Side-chain substitutions in a minibinder against an adenine-specific DNA methyltransferase

The target was a site-specific, adenine-specific DNA methyltransferase from Nitrosopumilales, or possibly one domain of it. The site was a mostly helical surface with hydrophobic and aromatic side chains bordered by charged ones.

Target sequence: MEITPEDTNELENLLTIATDQIPRYFNLINSAKQDWQIKDINEFVFGMVFEKYIHDSGQYLSNKIIDNNQPNTIESKMESYNAGIDVFTNKVPEIKRTIQEASL

Starting sequence of the 91-residue minibinder: SKLERLKALNDEVKAYVSKTPSPVRRKFFQDFVDPVEKIVKIYEADPNSDDAAYPFVYARGFAGLFADLVPDPTIAEKVKEIARIIAELRS

Backbone model:
Amino acid sequence: MEITPEDTNELENLLTIATDQIPRYFNLINSAKQDWQIKDINEFVFGMVFEKYIHDSGQYLSNKIIDNNQPNTIESKMESYNAGIDVFTNKVPEIKRTIQEASL
Amino acid sequence: SKLERLKALNDEVKAYVSKTPSPVRRKFFQDFVDPVEKIVKIYEADPNSDDAAYPFVYARGFAGLFADLVPDPTIAEKVKEIARIIAELRS
């Protein structure tokens, strides 16, 4: 599968959407943390950002494969995840900072 | 120890990854084994470290994706056991 600059921009947009949820995630977790025995709230929120982004980016790239009539192979799935994960990995320091700032 | 077992399991997965000829597959698998290796090194240096928190989440998030896509069922089970040990280390 071919990842274009436009795809990278959309993947970054999907990550921004997930990161924008951080204050909402803290509100949900702070109201439930005692009952759920959450040891590290920031770690849990980071996981929520990761899971939302992986789901959204996976759907976007899967739809691209379908729309382009490309083979849906194990390699194409891995290539899609690799592209999505590269965008996430490059932004990890920024995501960690956003979570830390929101936890104050 | 759980940490020694985690390291041994990750070394087995790394050996599988090193034998994979596809660059796409190798990159995908490497994104799982690298965070686990970081977890091991961090806890070897300081068992009480908070620095491992995000690698823990990253590796646990990847375990489902990796296990679903790896064709070797023995390696898939090792990945699942890695995830269980990581959860126990964090608890």

All structures came from models, and every effect on binding was computed from them rather than measured. Each round compared a variant of the binder with the baseline, the best design up to that point.

Round 1 tested A53G in helix 3, where alanine rested against target E43. Predicted affinity was essentially unchanged, and the baseline stayed. Glycine hardly reached E43, suggesting that the methyl contact contributed little.

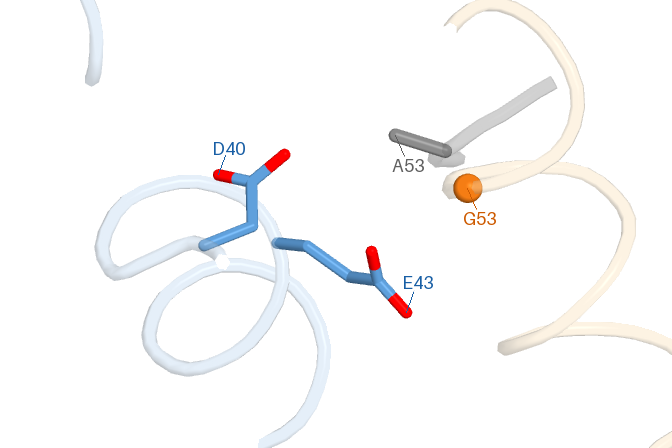
A53G beside target D40 and E43, with the old side chain in gray, the new in orange and target residues in blue. These views use one predicted model apiece and draw its polar contacts as dashes; a bond that most other predictions lack is treated as absent in the text.

Round 2 made F28L in helix 2. The phenylalanine lay against target M78 and Y81 and had a backbone hydrogen bond with N82. Computed binding went down sharply. No reliable bound arrangement emerged, perhaps because leucine, although hydrophobic, could not replace the broad face of the ring.

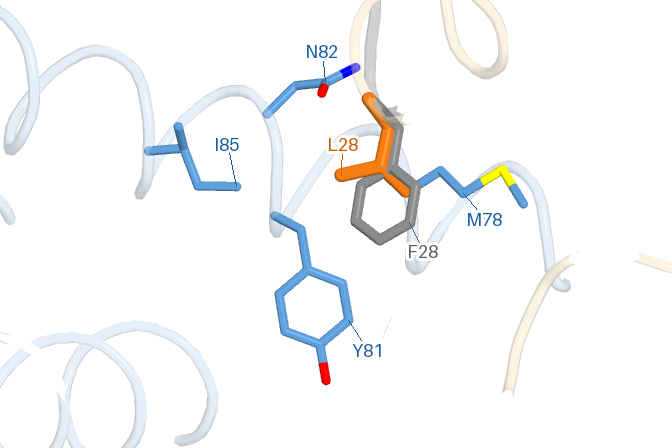
F28L with target M78, Y81, N82 and I85.

In round 3, F29I replaced the neighboring ring, which also touched target M78. It was predicted to be tolerated but was not kept. Isoleucine made no consistent target contact, while binder S22 gained a hydrogen bond to target E75 and binder L65 met target I54, possibly offsetting the loss.

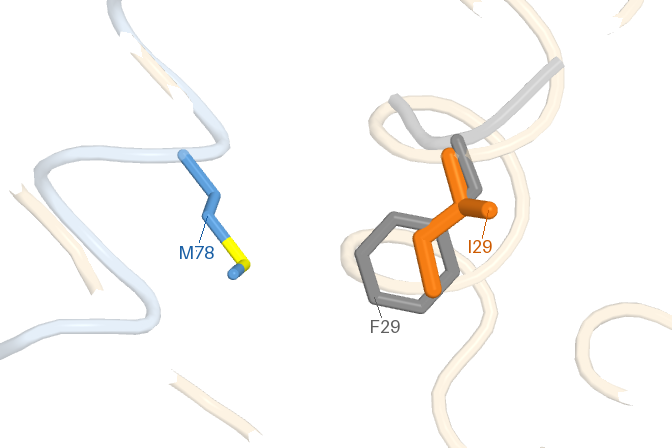
F29I beside target M78.

Round 4 combined F28R/Y54R, replacing the ring on target M78 and Y81 and a helix 3 tyrosine that contacted target F46 and K96. Predicted affinity was far lower, and the binder could not be placed with confidence. Putting charges against hydrophobic surfaces was probably costly, though neither substitution was tested alone.

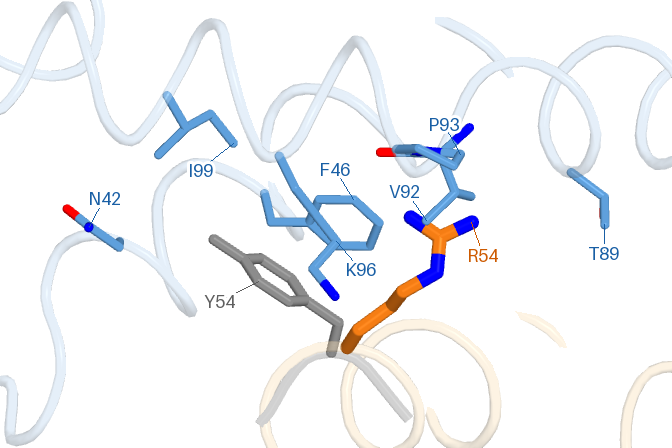
Y54R laid onto the baseline pose, near target N42, F46 and K96.

Round 5 paired F28Y/L69D. Both original residues touched target M78 and Y81, and L69, in helix 3, also reached target K77. Computed binding went down, leaving no dependable structure. Aspartate seemed poorly suited to this hydrophobic patch, but the added hydroxyl at position 28 may also have mattered.

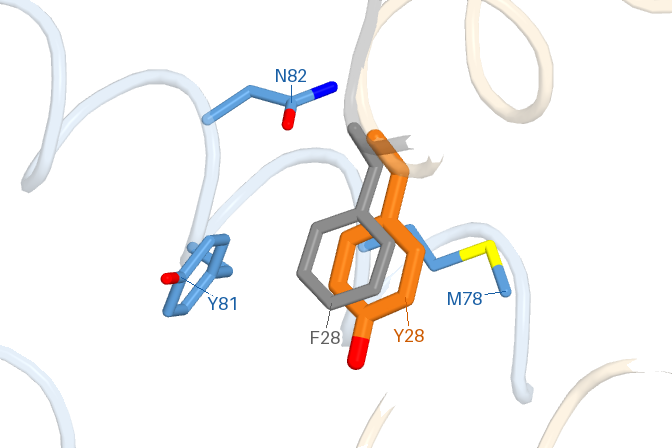
F28Y with target M78, Y81 and N82.

Round 6 introduced V57A/F62M in helix 3, where valine contacted target E43, F46 and G47, and phenylalanine contacted target I85. The modelled interface improved, and this variant became the baseline. A57 retained E43 and F46, M62 reached target F50 as well as I85, and binder L65 gained target I54. A smaller residue and a flexible one may together have let the helix settle more comfortably.

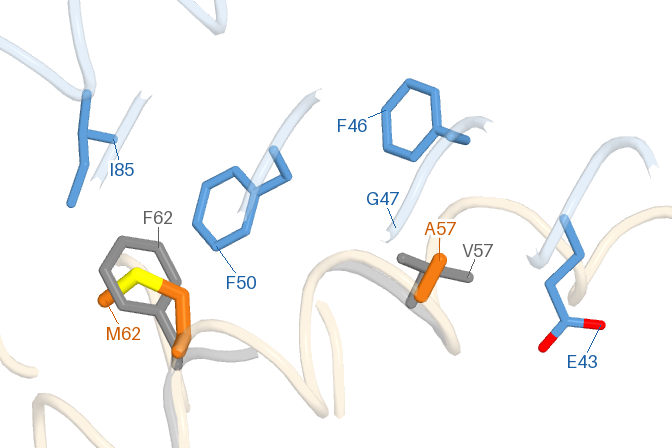
V57A/F62M with target E43, F46, G47, F50 and I85.

Round 7 tried A57N/S91K. The alanine sat against target E43 and F46, and the terminal serine had a backbone hydrogen bond with target K39. Predicted affinity was lower. N57 kept only E43, and K91 had no stable partner. Binder Y58 gained a hydrogen bond to target T89, but M62 lost target F50 and R90 lost its salt bridge to target D40. A larger, polar residue at 57 may have disturbed the packing, although S91K could have contributed.

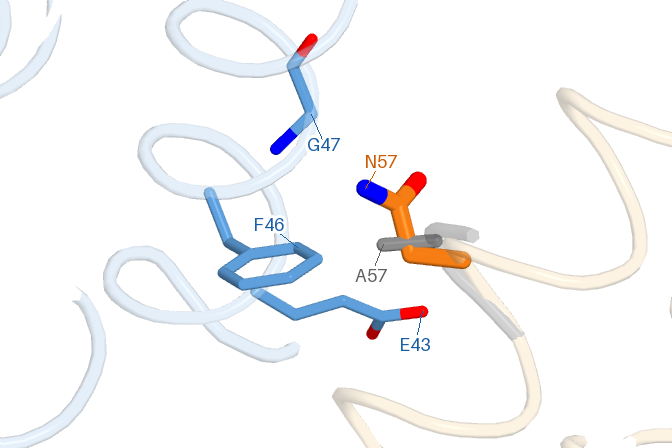
A57N with target E43, F46 and G47.

In round 8, Y54R/G61W changed the tyrosine on target F46 and K96 and a helix 3 glycine that only grazed target F50 and E51. The pair was predicted to be severely damaging and gave no trustworthy complex. Lost aromatic packing at 54, crowding at 61, or both could have been responsible.

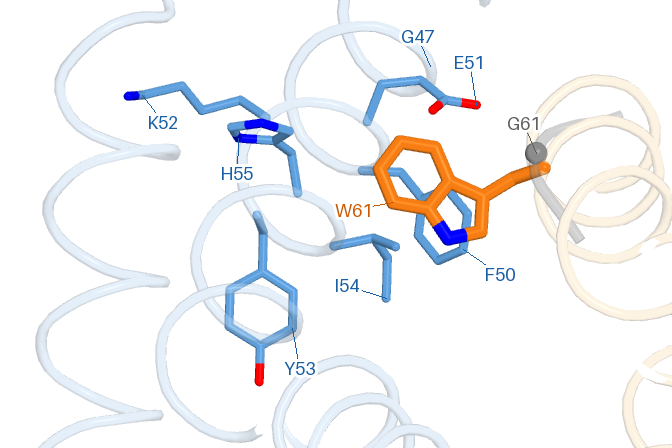
G61W laid onto the baseline pose, near target G47, F50, E51 and I54.

Round 9 made the single substitution L69R, at a leucine then touching target M78 and Y81. Computed binding dropped steeply, and the binder's placement became uncertain. The likely cause was a long, charged side chain where the target offered nonpolar packing.

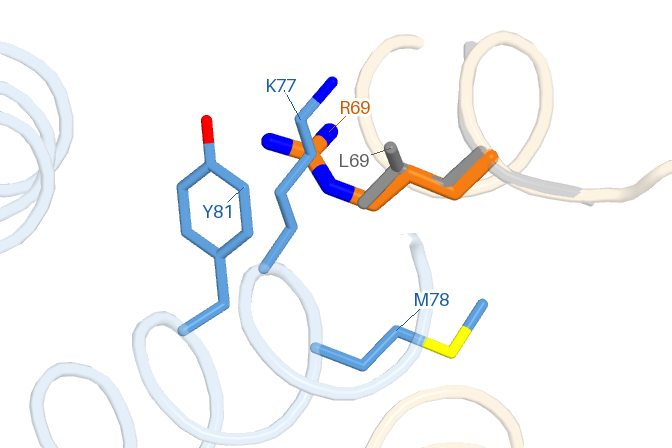
L69R laid onto the baseline pose, with target K77, M78 and Y81.

Round 10 tested L65W in helix 3, where leucine lay against target I54 and Y81. Predicted affinity was much lower. No convincing pose remained to inspect, but the rigid indole was plausibly too large for the space that leucine had filled.

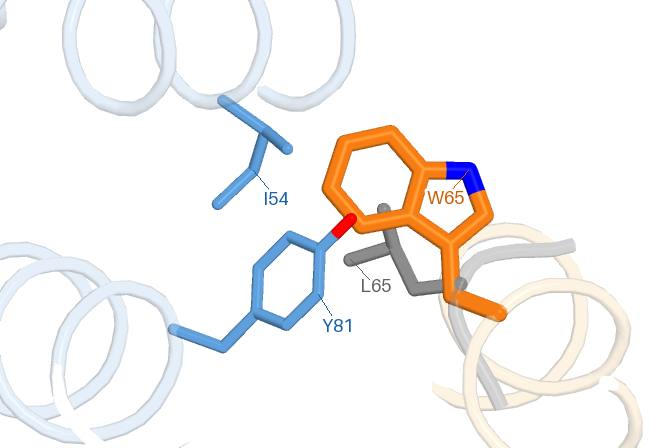
L65W with target I54 and Y81.

Round 11 combined K27H/R90N. In helix 2, K27 touched target N82 and formed a salt bridge with D86; in helix 4, R90 bridged to target D40 and E43. The modelled interface deteriorated greatly. H27 kept N82 and hydrogen-bonded to D86, while N90 made only a backbone hydrogen bond with target K39. Hydrogen bonds apparently could not replace charge pairing with these acidic residues, though each position's share was unresolved.

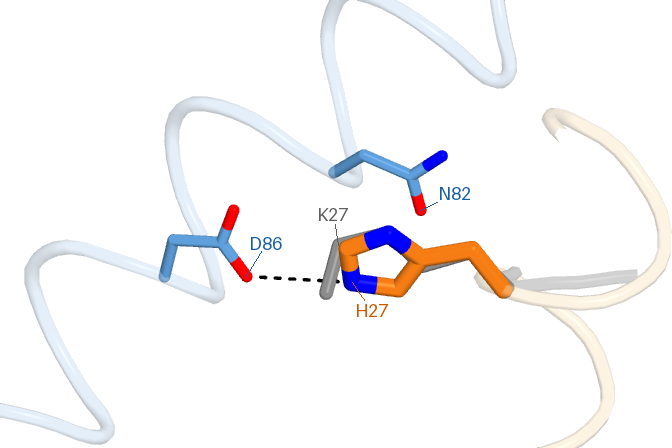
K27H with target N82 and D86.

Round 12 tried R25V/L69F. R25, in helix 2, formed a salt bridge with target E75 and touched M78, while L69 contacted target M78 and Y81. Computed binding went down. V25 touched E75 and M78 without the charge pair, and F69 extended to target I74 and K77. The wider contact may have failed to repay the lost salt bridge, or the ring itself may have fitted poorly.

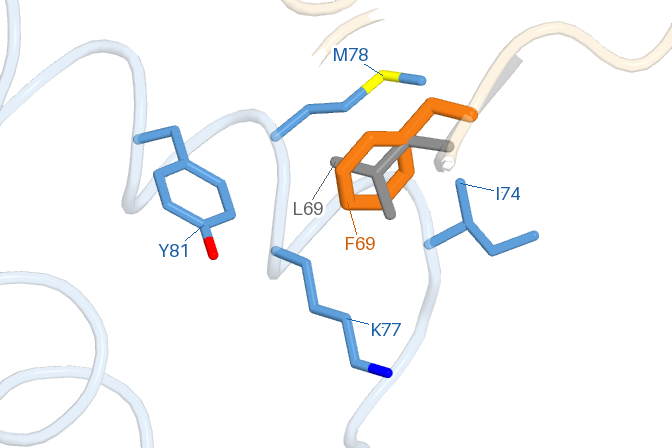
L69F with target I74, K77, M78 and Y81.

In round 13, K27Q/G61Y replaced the lysine paired with target D86 and the glycine near target F50 and E51. Predicted affinity was far lower, with no well-defined binding mode. As in round 8, a large ring at 61 may have crowded the target, but removing the lysine's charge was another possible cause.

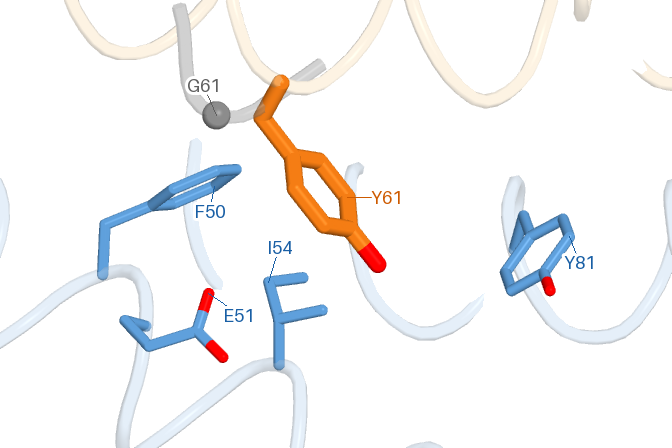
G61Y with target F50, E51, I54 and Y81.

Round 14 made V24E/F28W in helix 2. Valine contacted target M78 and E79, phenylalanine contacted target M78 and Y81, and both had backbone hydrogen bonds with N82. The modelled interface deteriorated. The binder shifted, with E24 touching only M78, while W28 kept M78 and Y81 and hydrogen-bonded to N82. Binder D50 reached target K39, but K27 lost target N82 and D86. Repulsion from target E79 or the larger ring could have driven the movement.

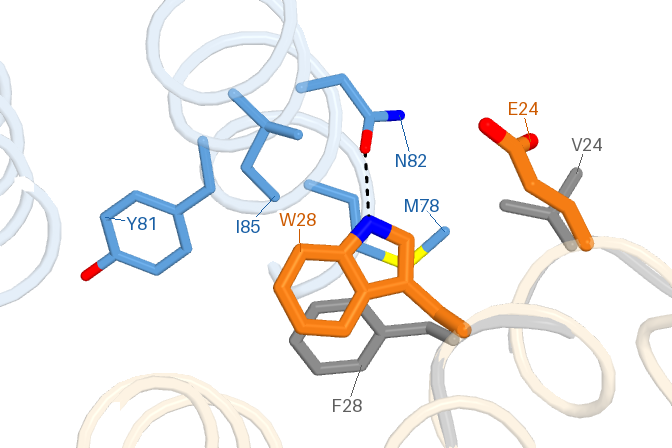
V24E/F28W, with the old binder laid onto the new pose, near target M78, Y81, N82 and I85.

Round 15 tested A53R at the alanine beside target E43. Computed binding held about level, so alanine stayed. Arginine touched target D40, N42 and E43 and formed a salt bridge with D40. The cost of ordering and partly desolvating a long side chain may have cancelled that gain.

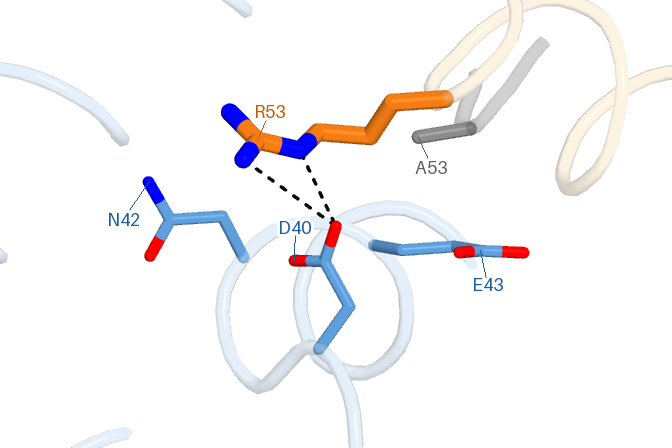
A53R with target D40, N42 and E43.

Round 16 paired R25L/L69Y, changing the arginine bridged to target E75 and the leucine on target M78 and Y81. The combination was predicted to be highly damaging, and its docking was unreliable. As in round 12, a lost charge and added bulk came together, and either could have hurt.

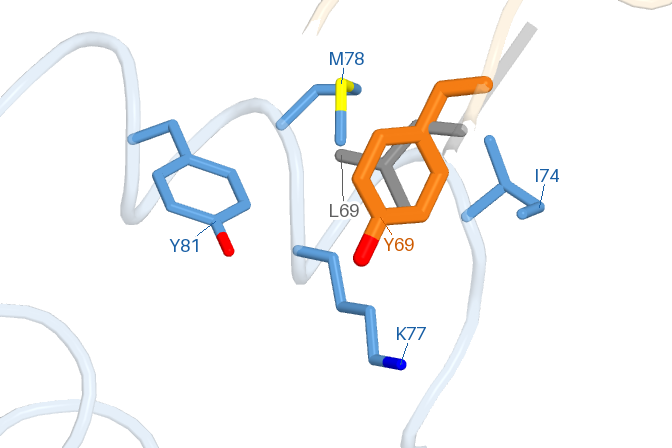
L69Y with target I74, K77, M78 and Y81.

Round 17 introduced F56A in helix 3, where phenylalanine only brushed target E43. Computed binding went up substantially, and the substitution joined the baseline. Alanine was just as marginal a contact, but new packing appeared between binder R25 and target E75, binder Y54 and target N42, and binder Y58 and target T89. Binder S91 lost its bond to target K39. The contacts at 56 did not explain the gain; removing the ring may have helped neighboring residues seat better.

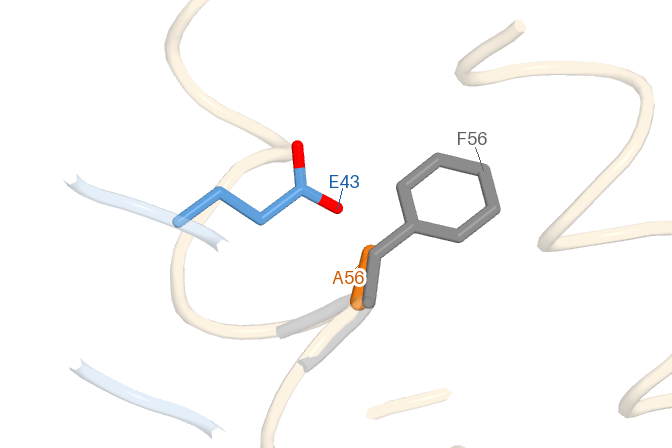
F56A beside target E43.

Round 18 combined F29Y/Y58F. F29 touched target M78, while Y58, in helix 3, lay against target F50, F88 and T89. The pair was predicted to be advantageous and was carried forward. Y29 retained M78, and F58 added target I85 to its existing partners. Dropping the hydroxyl may have suited this largely hydrophobic patch, although neither substitution could be credited alone.

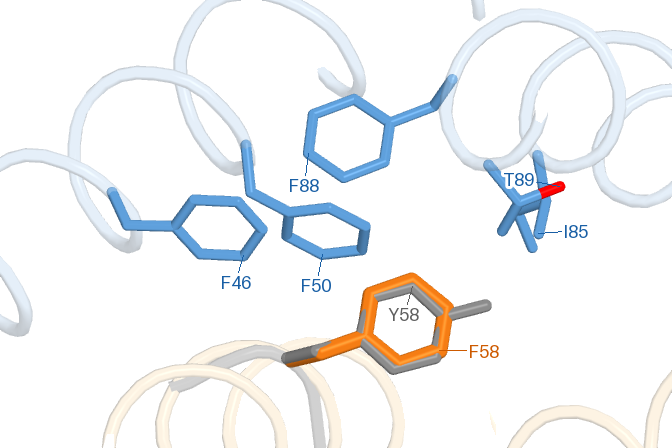
Y58F with target F46, F50, I85, F88 and T89.

Round 19 tried A53K, again at the alanine touching target E43. Predicted affinity was about the same, and the baseline stood. Lysine formed a salt bridge with target D40, but binder D50 also came close to that like charge. As with glycine and arginine, the side chain here seemed to matter little.

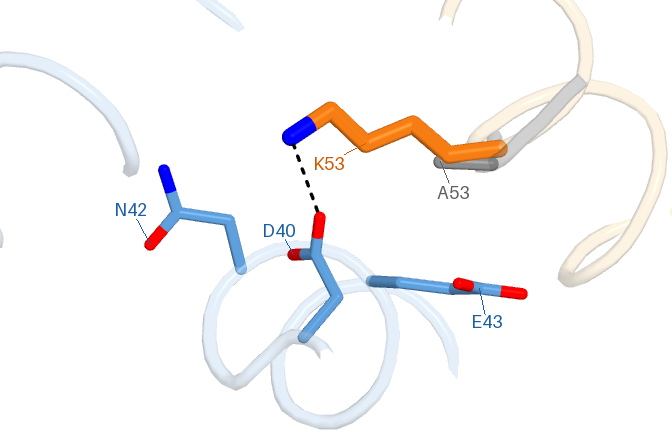
A53K with target D40, N42 and E43.

The best design overall came from round 18 and carried F29Y/F56A/V57A/Y58F/F62M. Its interface was confidently modelled, and its predicted affinity was far higher than that of the start.

Final sequence: SKLERLKALNDEVKAYVSKTPSPVRRKFYQDFVDPVEKIVKIYEADPNSDDAAYPAAFARGMAGLFADLVPDPTIAEKVKEIARIIAELRS

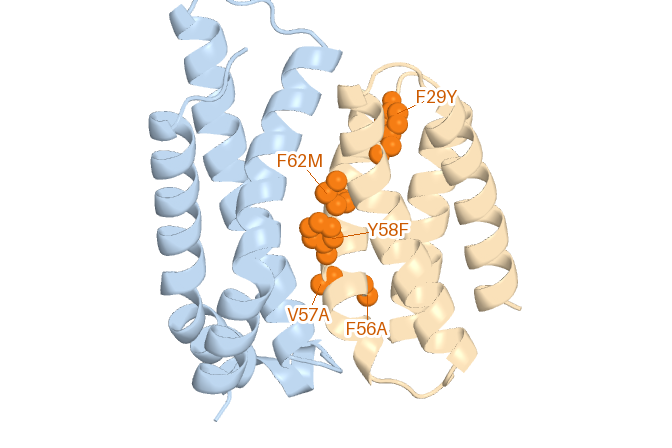
The final complex, with the target in pale blue, the binder in pale orange and side chains that differ from the start as orange spheres.

Against this target, the predictions favored closely fitted hydrophobic packing flanked by positive charges. Binder F28, L65 and L69 covered the surface around target M78 and Y81, with phenylalanine preferred at 28 and leucine at the other two. Binder Y54, F58 and M62 supplied two rings and a flexible nonpolar chain for target F46, F50, I85 and F88. Binder R25, K27 and R90 paired with target E75, D86, and D40 and E43, respectively, whereas an extra salt bridge from position 53 brought no computed benefit.

The predictions also favored small residues at binder positions 56, 57 and 61, most clearly at 56, where alanine was tested alone. They argued against leucine at 28, tryptophan at 65 and arginine at 69. On the less certain evidence of paired substitutions, they also disfavored large rings at 61, arginine at 54 and removing the flanking positive charges.